# Designing a minibinder for a bacterial SnoaL-like protein

The target is a bacterial SnoaL-like domain-containing protein.

Target sequence: MTVTRTDLDRIIDEFVAAFNESEPGLDRVMSFFAEDARYLPGHEPERRGIAAIRAEFAPQFAGRHGAMTFDVYDKVIDDERRRATIRWACRLDLTGAHGRRAMPALRWFARLRYRGRMQWHGLDVFHFDTEGRITGKFTYATFRLPLMAPDRSGVS

Starting minibinder: KKFEELNIDEQISVLAMKAMLKFLKDNKKLAKKNGLSAKEINKIQNYAIDIGYKILWEISKELDRQQ

In silico complex, binder last:
Amino acid sequence: MTVTRTDLDRIIDEFVAAFNESEPGLDRVMSFFAEDARYLPGHEPERRGIAAIRAEFAPQFAGRHGAMTFDVYDKVIDDERRRATIRWACRLDLTGAHGRRAMPALRWFARLRYRGRMQWHGLDVFHFDTEGRITGKFTYATFRLPLMAPDRSGVS
Amino acid sequence: KKFEELNIDEQISVLAMKAMLKFLKDNKKLAKKNGLSAKEINKIQNYAIDIGYKILWEISKELDRQQ
Repeated sequence: MTVTRTDLDRIIDEFVAAFNESEPGLDRVMSFFAEDARYLPGHEPERRGIAAIRAEFAPQFAGRHGAMTFDVYDKVIDDERRRATIRWACRLDLTGAHGRRAMPALRWFARLRYRGRMQWHGLDVFHFDTEGRITGKFTYATFRLPLMAPDRSGVS
Repeated sequence: KKFEELNIDEQISVLAMKAMLKFLKDNKKLAKKNGLSAKEINKIQNYAIDIGYKILWEISKELDRQQ
């Protein structure tokens, strides 16, 4: 079975939607990965296999770093090579209940600098197998100065 | 309120917040003595807070990996 461009486009949309569901979304997100998938979580080392990838995602989905929402604003798909790239903005909210799972100092620093709401940008490169399962997810995000920007979009 | 009774997140947080507050206070005094403007001082303060946040983010991730 060979995935089409339309299939990959849909898979990416569904993956991002699941990724934005916080804790309930973790199992759905994991269902998109091949058993031996590779994941680069923005820095070394690379994670290999479902167990390692789940372990890396779990704190984030549990709210360990606040509420995170990814807005995808660019997508490039090469269905012949089964690769895709997305560019995104991540909005982070550490205010109130959204920050209750975070280290107190993380909340304090975010409040000092950004009033507890910030955003940054990045991209992911995806590799897919012939069935559309993710075999690689390689995340690159900017932590340049300023490291992050205020999120002025409001709540939710 | 005893430091030894705090969990690891709280202990690291107390240390990080105390260190940052001291740095911000001492750095502001030093920068003023050396003629930096309020705008220049604020830029340096914001840079320090951003770096501190990134350090704590990475520490938080590493602690979670140990679980």

Every structure and binding outcome here comes from a computer model, and none is measured in the lab.

## Helix 2 around the target's H65

What happens with W57→Q + E58→Q in the binder's second helix? The predicted effect is strongly negative, and the model can no longer place the binder reliably. In the starting design, W57 rests against the target's H65, M68 and W120, while E58 only grazes its H43. Trading a broad aromatic ring for a polar amide is the likelier problem, though the paired edits leave that unproven. The starting design remains the parent, the design on which the next edit is made.

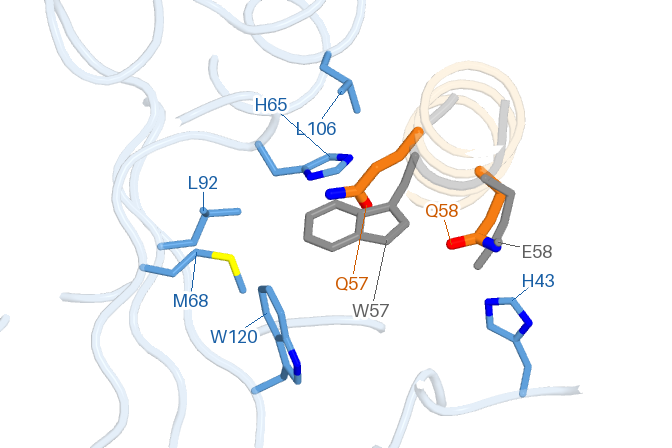
W57→Q + E58→Q laid onto the parent's pose near the target's H65, M68 and W120, with old side chains in gray, new ones in orange and target residues in blue. Throughout, dashed lines are the polar contacts of just the one model drawn; the text counts only contacts that most of the models share.

How does S60→Q fare, one turn along the helix? Predicted binding is stronger. The serine hydrogen-bonds to the target's R64 and touches its M103. Glutamine lies against both, hydrogen-bonds to the backbone of each, and also reaches the target's L106. Its length and its amide, which can both donate and accept hydrogen bonds, probably let it bridge these target loops.

Nearby, the binder's K61 and R65 gain salt bridges to the target's E44, although the binder's E58 also comes close to that like charge. This design becomes the parent.

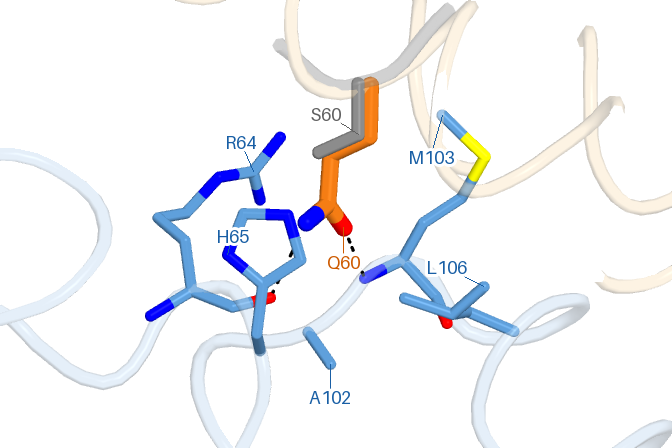
S60→Q with the target's R64, H65, M103 and L106.

What does W57→F do? Predicted affinity is about the same. Phenylalanine keeps the contacts with the target's H65 and W120 but loses M68. The binder's K61 settles against the target's H65 and gives up its salt bridge to E44. A smaller aromatic ring seems to do most of the tryptophan's job, but with nothing gained, W57 stays.

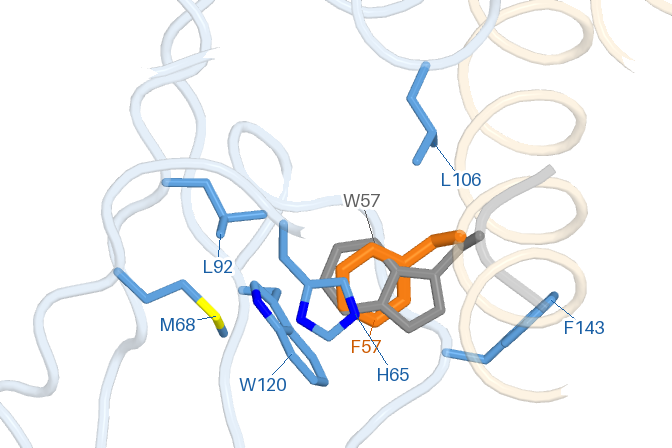
W57→F with the target's H65, M68 and W120.

## The face along the target's P104 to Y114

Where does Y53→I + L56→K lead? It is predicted to destabilize the complex severely, leaving no dependable binding arrangement. The parent's Y53 sits among the target's L94, L106, F109, A110, M118 and M148, and its L56 meets the target's A105, L106 and F109.

These surroundings are nonpolar. Isoleucine would fill less of the space than an aromatic ring, and lysine would bring a charge with no obvious partner. Either could be responsible, and both edits are dropped.

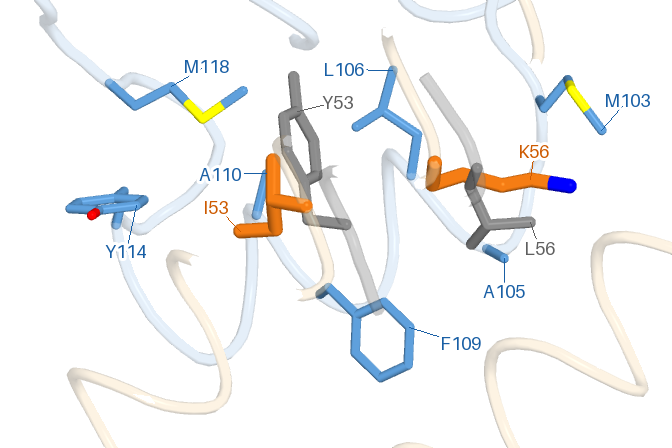
Y53→I + L56→K with the target's A105, L106, F109, A110 and M118.

How about S13→T + D50→M, one edit in each helix? The pair is computed to be highly unfavorable, and the binder's position becomes uncertain. In the parent, S13 fits against the target's P104 and A105 and hydrogen-bonds to the A105 backbone. The binder's D50 forms a salt bridge with the target's R113 and a hydrogen bond with its Y114.

Threonine keeps a hydroxyl but adds a methyl group that may crowd the spot, while methionine cannot replace aspartate's polar bonds. The design does not separate these costs, and the parent is unchanged.

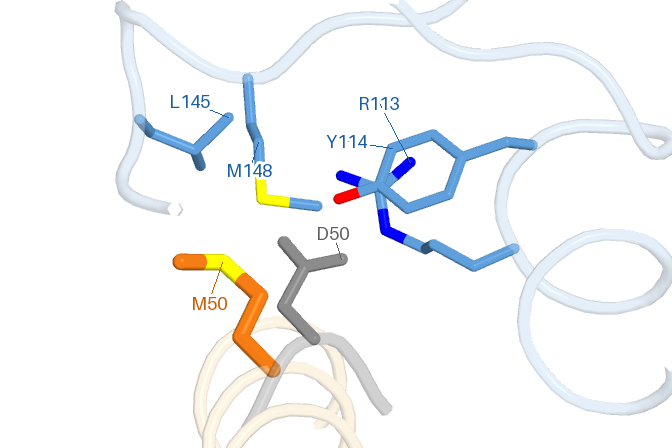
D50→M with the target's R113, Y114, L145 and M148.

What comes of S13→D + M20→F, both in helix 1? Predicted binding is far weaker, with no trustworthy structure for the complex. Aspartate would put a negative charge where the binder's small, neutral serine meets the target's backbone. The parent's M20 lies across the target's W108 and F109, where a rigid ring may fit less easily than flexible methionine. Both explanations are inferences, and neither edit is kept.

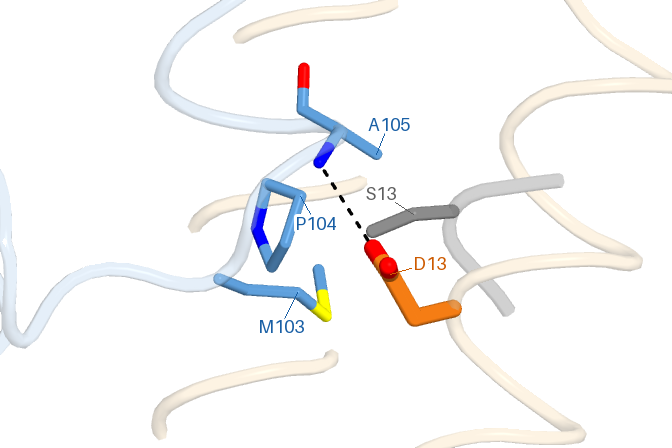
S13→D with the target's M103, P104 and A105.

And M17→F, between those positions? The predicted effect is essentially neutral. Methionine touches the target's A105 and W108, whereas phenylalanine touches W108 and F109. The binder's M20 and L21 lose contact with W108 as its S13 gains one, and its D50 picks up the target's M148. The ring appears to redistribute the packing without improving it, so the parent keeps M17.

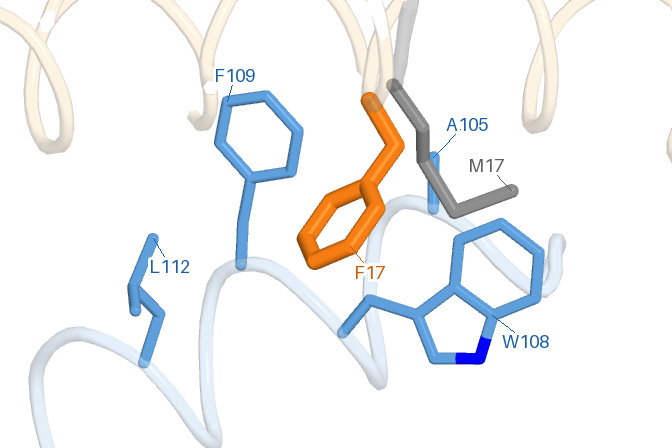
M17→F with the target's A105, W108 and F109.

## The middle of helix 2

What is the effect of L36→K + Y53→F? Predicted affinity is higher. Position 36 lies in a binder loop and makes no lasting contact with the target as either residue. F53 keeps the tyrosine's neighbors, the target's L94, L106, F109, A110, M118 and M148, and the binder's W57 now also touches L106.

Such similar contacts do little to explain the gain. Removing a hydroxyl may suit the nonpolar pocket, and lysine may suit a loop away from the interface better than leucine does. Neither edit is tested alone, so the credit stays with the pair, and both pass into the new parent.

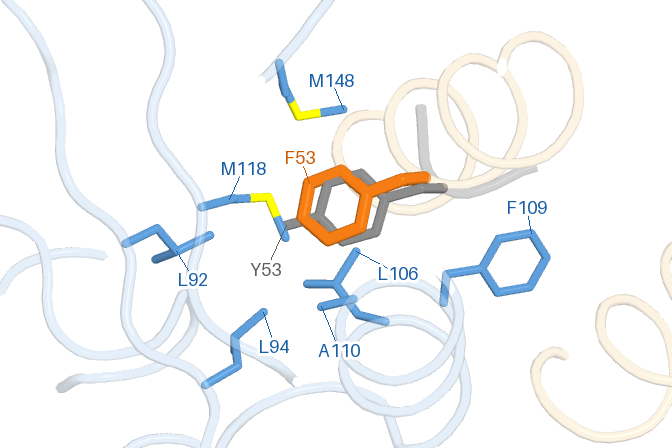
Y53→F with the target's L94, L106, F109, A110, M118 and M148.

What follows from F53→A? Predicted binding is weaker. Alanine still touches the target's F109 and M148 and picks up Y114, but it loses L94, L106, A110 and M118. The binder's W57 also loses its contact with L106. This single edit suggests that the ring earns its place by filling the pocket, which a methyl group cannot do. F53 stays.

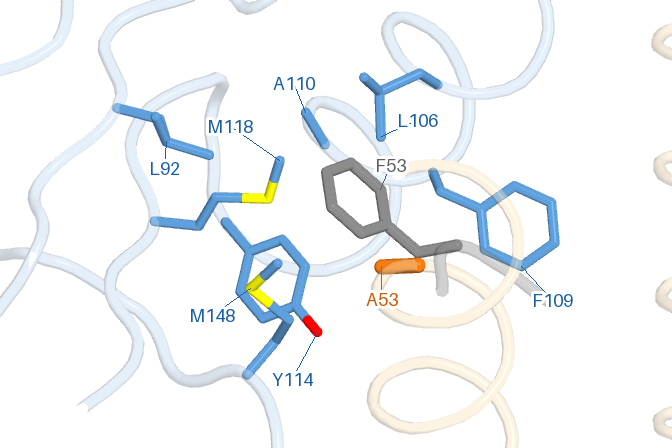
F53→A with the target's L106, F109, A110, Y114, M118 and M148.

Does I49→L make a difference? Predicted affinity hardly moves. Both side chains lie against the target's L112 and R113, and leucine adds F109. Elsewhere, the binder's N46 gains a hydrogen bond involving the backbone with the target's R113, and F53 reaches the target's F143, while D50 no longer nestles against Y114. Either branched hydrophobic residue seems adequate, and the parent retains I49.

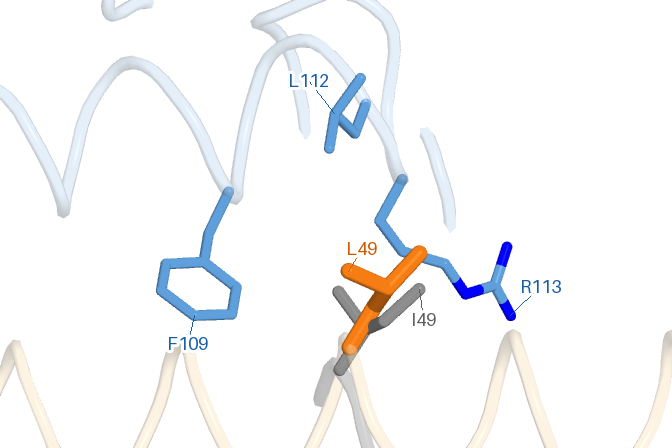
I49→L with the target's F109, L112 and R113.

How does the complex respond to Y47→K + K54→Y? Its predicted stability is about unchanged. The binder's Y47 leans on the target's L145, which lysine only brushes. At position 54, tyrosine meets the target's F143 just as lysine does. Both positions may be tolerant, or a small loss may offset a small gain. The parent stays as it is.

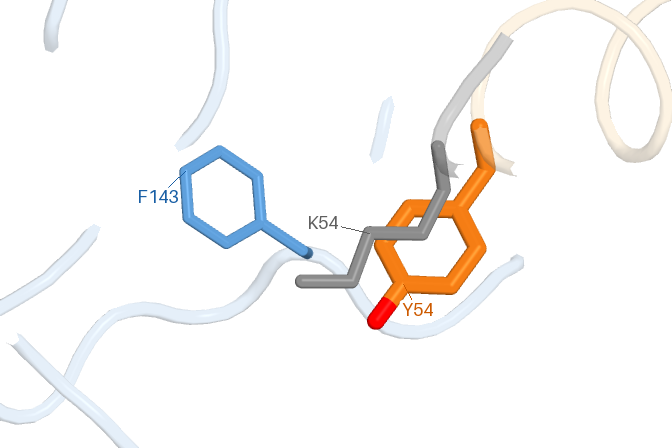
K54→Y beside the target's F143.

## Polar contacts and the edges of the interface

What does D9→S + D50→Y bring? The predicted effect is large and negative. The binder's D9 forms a salt bridge with the target's R64 and rests against M103, while serine loses the bridge and scarcely reaches M103. At position 50, tyrosine keeps the contact with the target's M148 but loses the salt bridge to R113 and the hydrogen bond to Y114.

The binder's N46 gains a hydrogen bond to R113, apparently too little to compensate. Removing the acidic partners of these arginines is a plausible cause, though the share of each edit is unknown. Both aspartates stay.

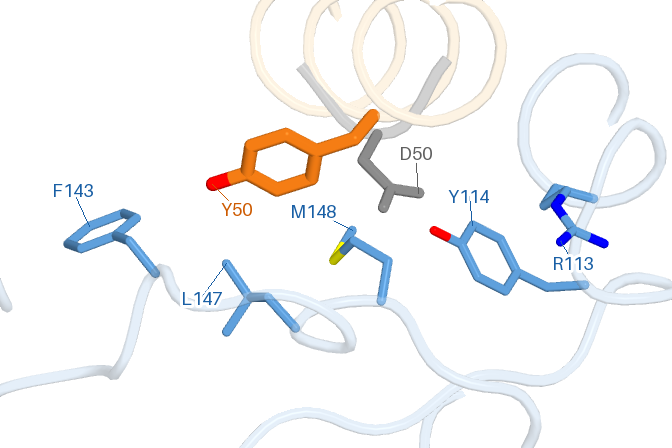
D50→Y with the target's R113, Y114, F143 and M148.

How does Y47→K + Q60→R turn out? It is predicted to destabilize the complex. K47 loses the tyrosine's contact with the target's L145. R60 touches the target's H65 and M103, but gives up glutamine's backbone hydrogen bonds and puts a positive charge beside the target's R64.

The binder's D64 also loses its packing against that arginine, and the binder's R65 trades its salt bridge to the target's E44 for a hydrogen bond to H43. The binder's E58 is no longer near the like-charged E44. Neither edit is carried forward.

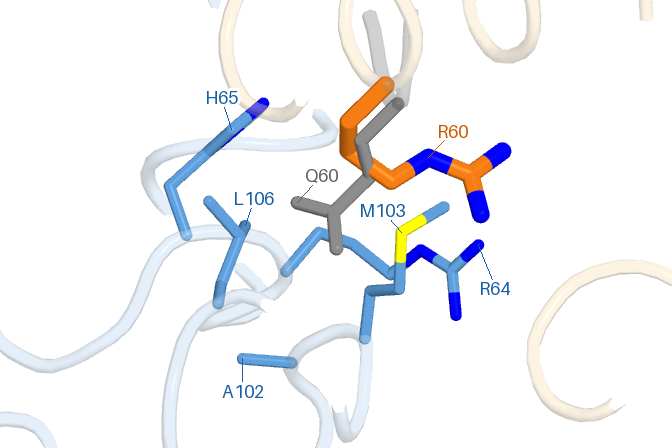
Q60→R with the target's R64, H65 and M103.

What about Y47→K alone? Predicted binding is much the same as the parent's. The contact with the target's L145 disappears again, so it seems to contribute little. This points to Q60→R as the main cost in the previous design, probably through lost hydrogen bonds and charge repulsion. The parent keeps Y47.

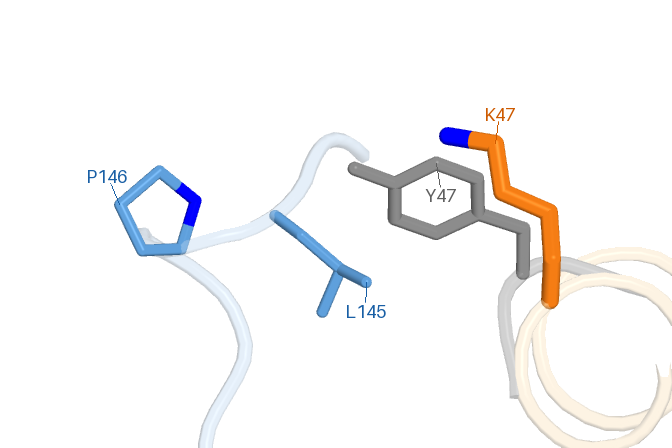
Y47→K with the target's L145 and P146.

Does K54→L change things? The edit is computed to be neither favorable nor unfavorable. Leucine lies against the target's F143, as lysine and tyrosine do. All offer a nonpolar surface to that ring, lysine through its carbon chain, which may be all the position needs. K54 stays.

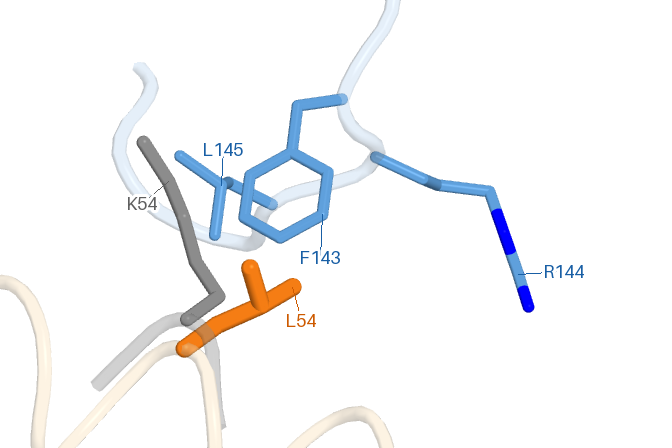
K54→L with the target's F143, R144 and L145.

What happens with S13→F + Q60→E? Predicted affinity is much lower, and the model finds no convincing way to seat the binder. Phenylalanine cannot make serine's side-chain hydrogen bond to the target's A105 backbone, and may be too bulky beside P104. Glutamate has glutamine's shape and might attract the target's R64, but it lacks the amide that can donate hydrogen bonds to backbone carbonyls. Either edit could drive the loss, and both are dropped.

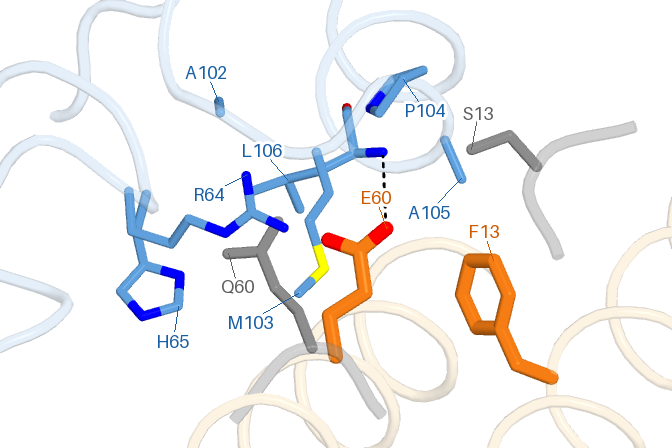
S13→F + Q60→E with the target's R64, M103, P104 and A105.

## What this target wants from a binder

The best design carries S60→Q, L36→K and Y53→F. Its predicted binding is stronger than that of the starting design, and its interface is modelled with confidence.

Final minibinder: KKFEELNIDEQISVLAMKAMLKFLKDNKKLAKKNGKSAKEINKIQNYAIDIGFKILWEIQKELDRQQ

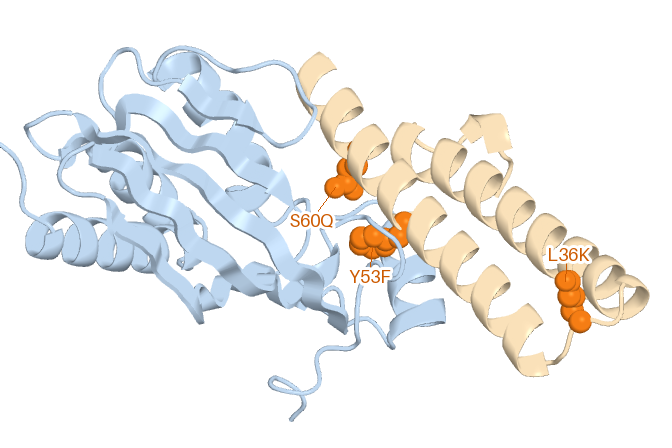
The final complex, with the target in pale blue, the binder in pale orange and the side chains that differ from the start as orange spheres.

The predictions favor a hydrophobic core on the binder's helix 2. Position 53 wants an aromatic ring in the pocket around the target's L106, F109 and M118, with phenylalanine in the best design. Position 57 takes tryptophan or phenylalanine against the target's H65 and W120. The binder's L56 extends this core, and its M17, M20 and L21 cover the target's W108.

Around the core, the predictions favor well-matched polar groups, most clearly glutamine at 60 to bond with the backbone of the target's R64 and M103. They also support keeping the binder's D9 and D50 opposite the target's R64 and R113, and a small serine at 13 against its A105. That evidence is less direct, since these residues are only edited alongside others.

The binder's positions 17, 47, 49 and 54 accept the replacements tried with little predicted change. The clearest things to avoid are a tiny side chain at 53 and a positive charge at 60. Paired edits also warn against a polar residue at 57, a charge at 56, anything larger than serine at 13, and removing the aspartates that face the target's arginines.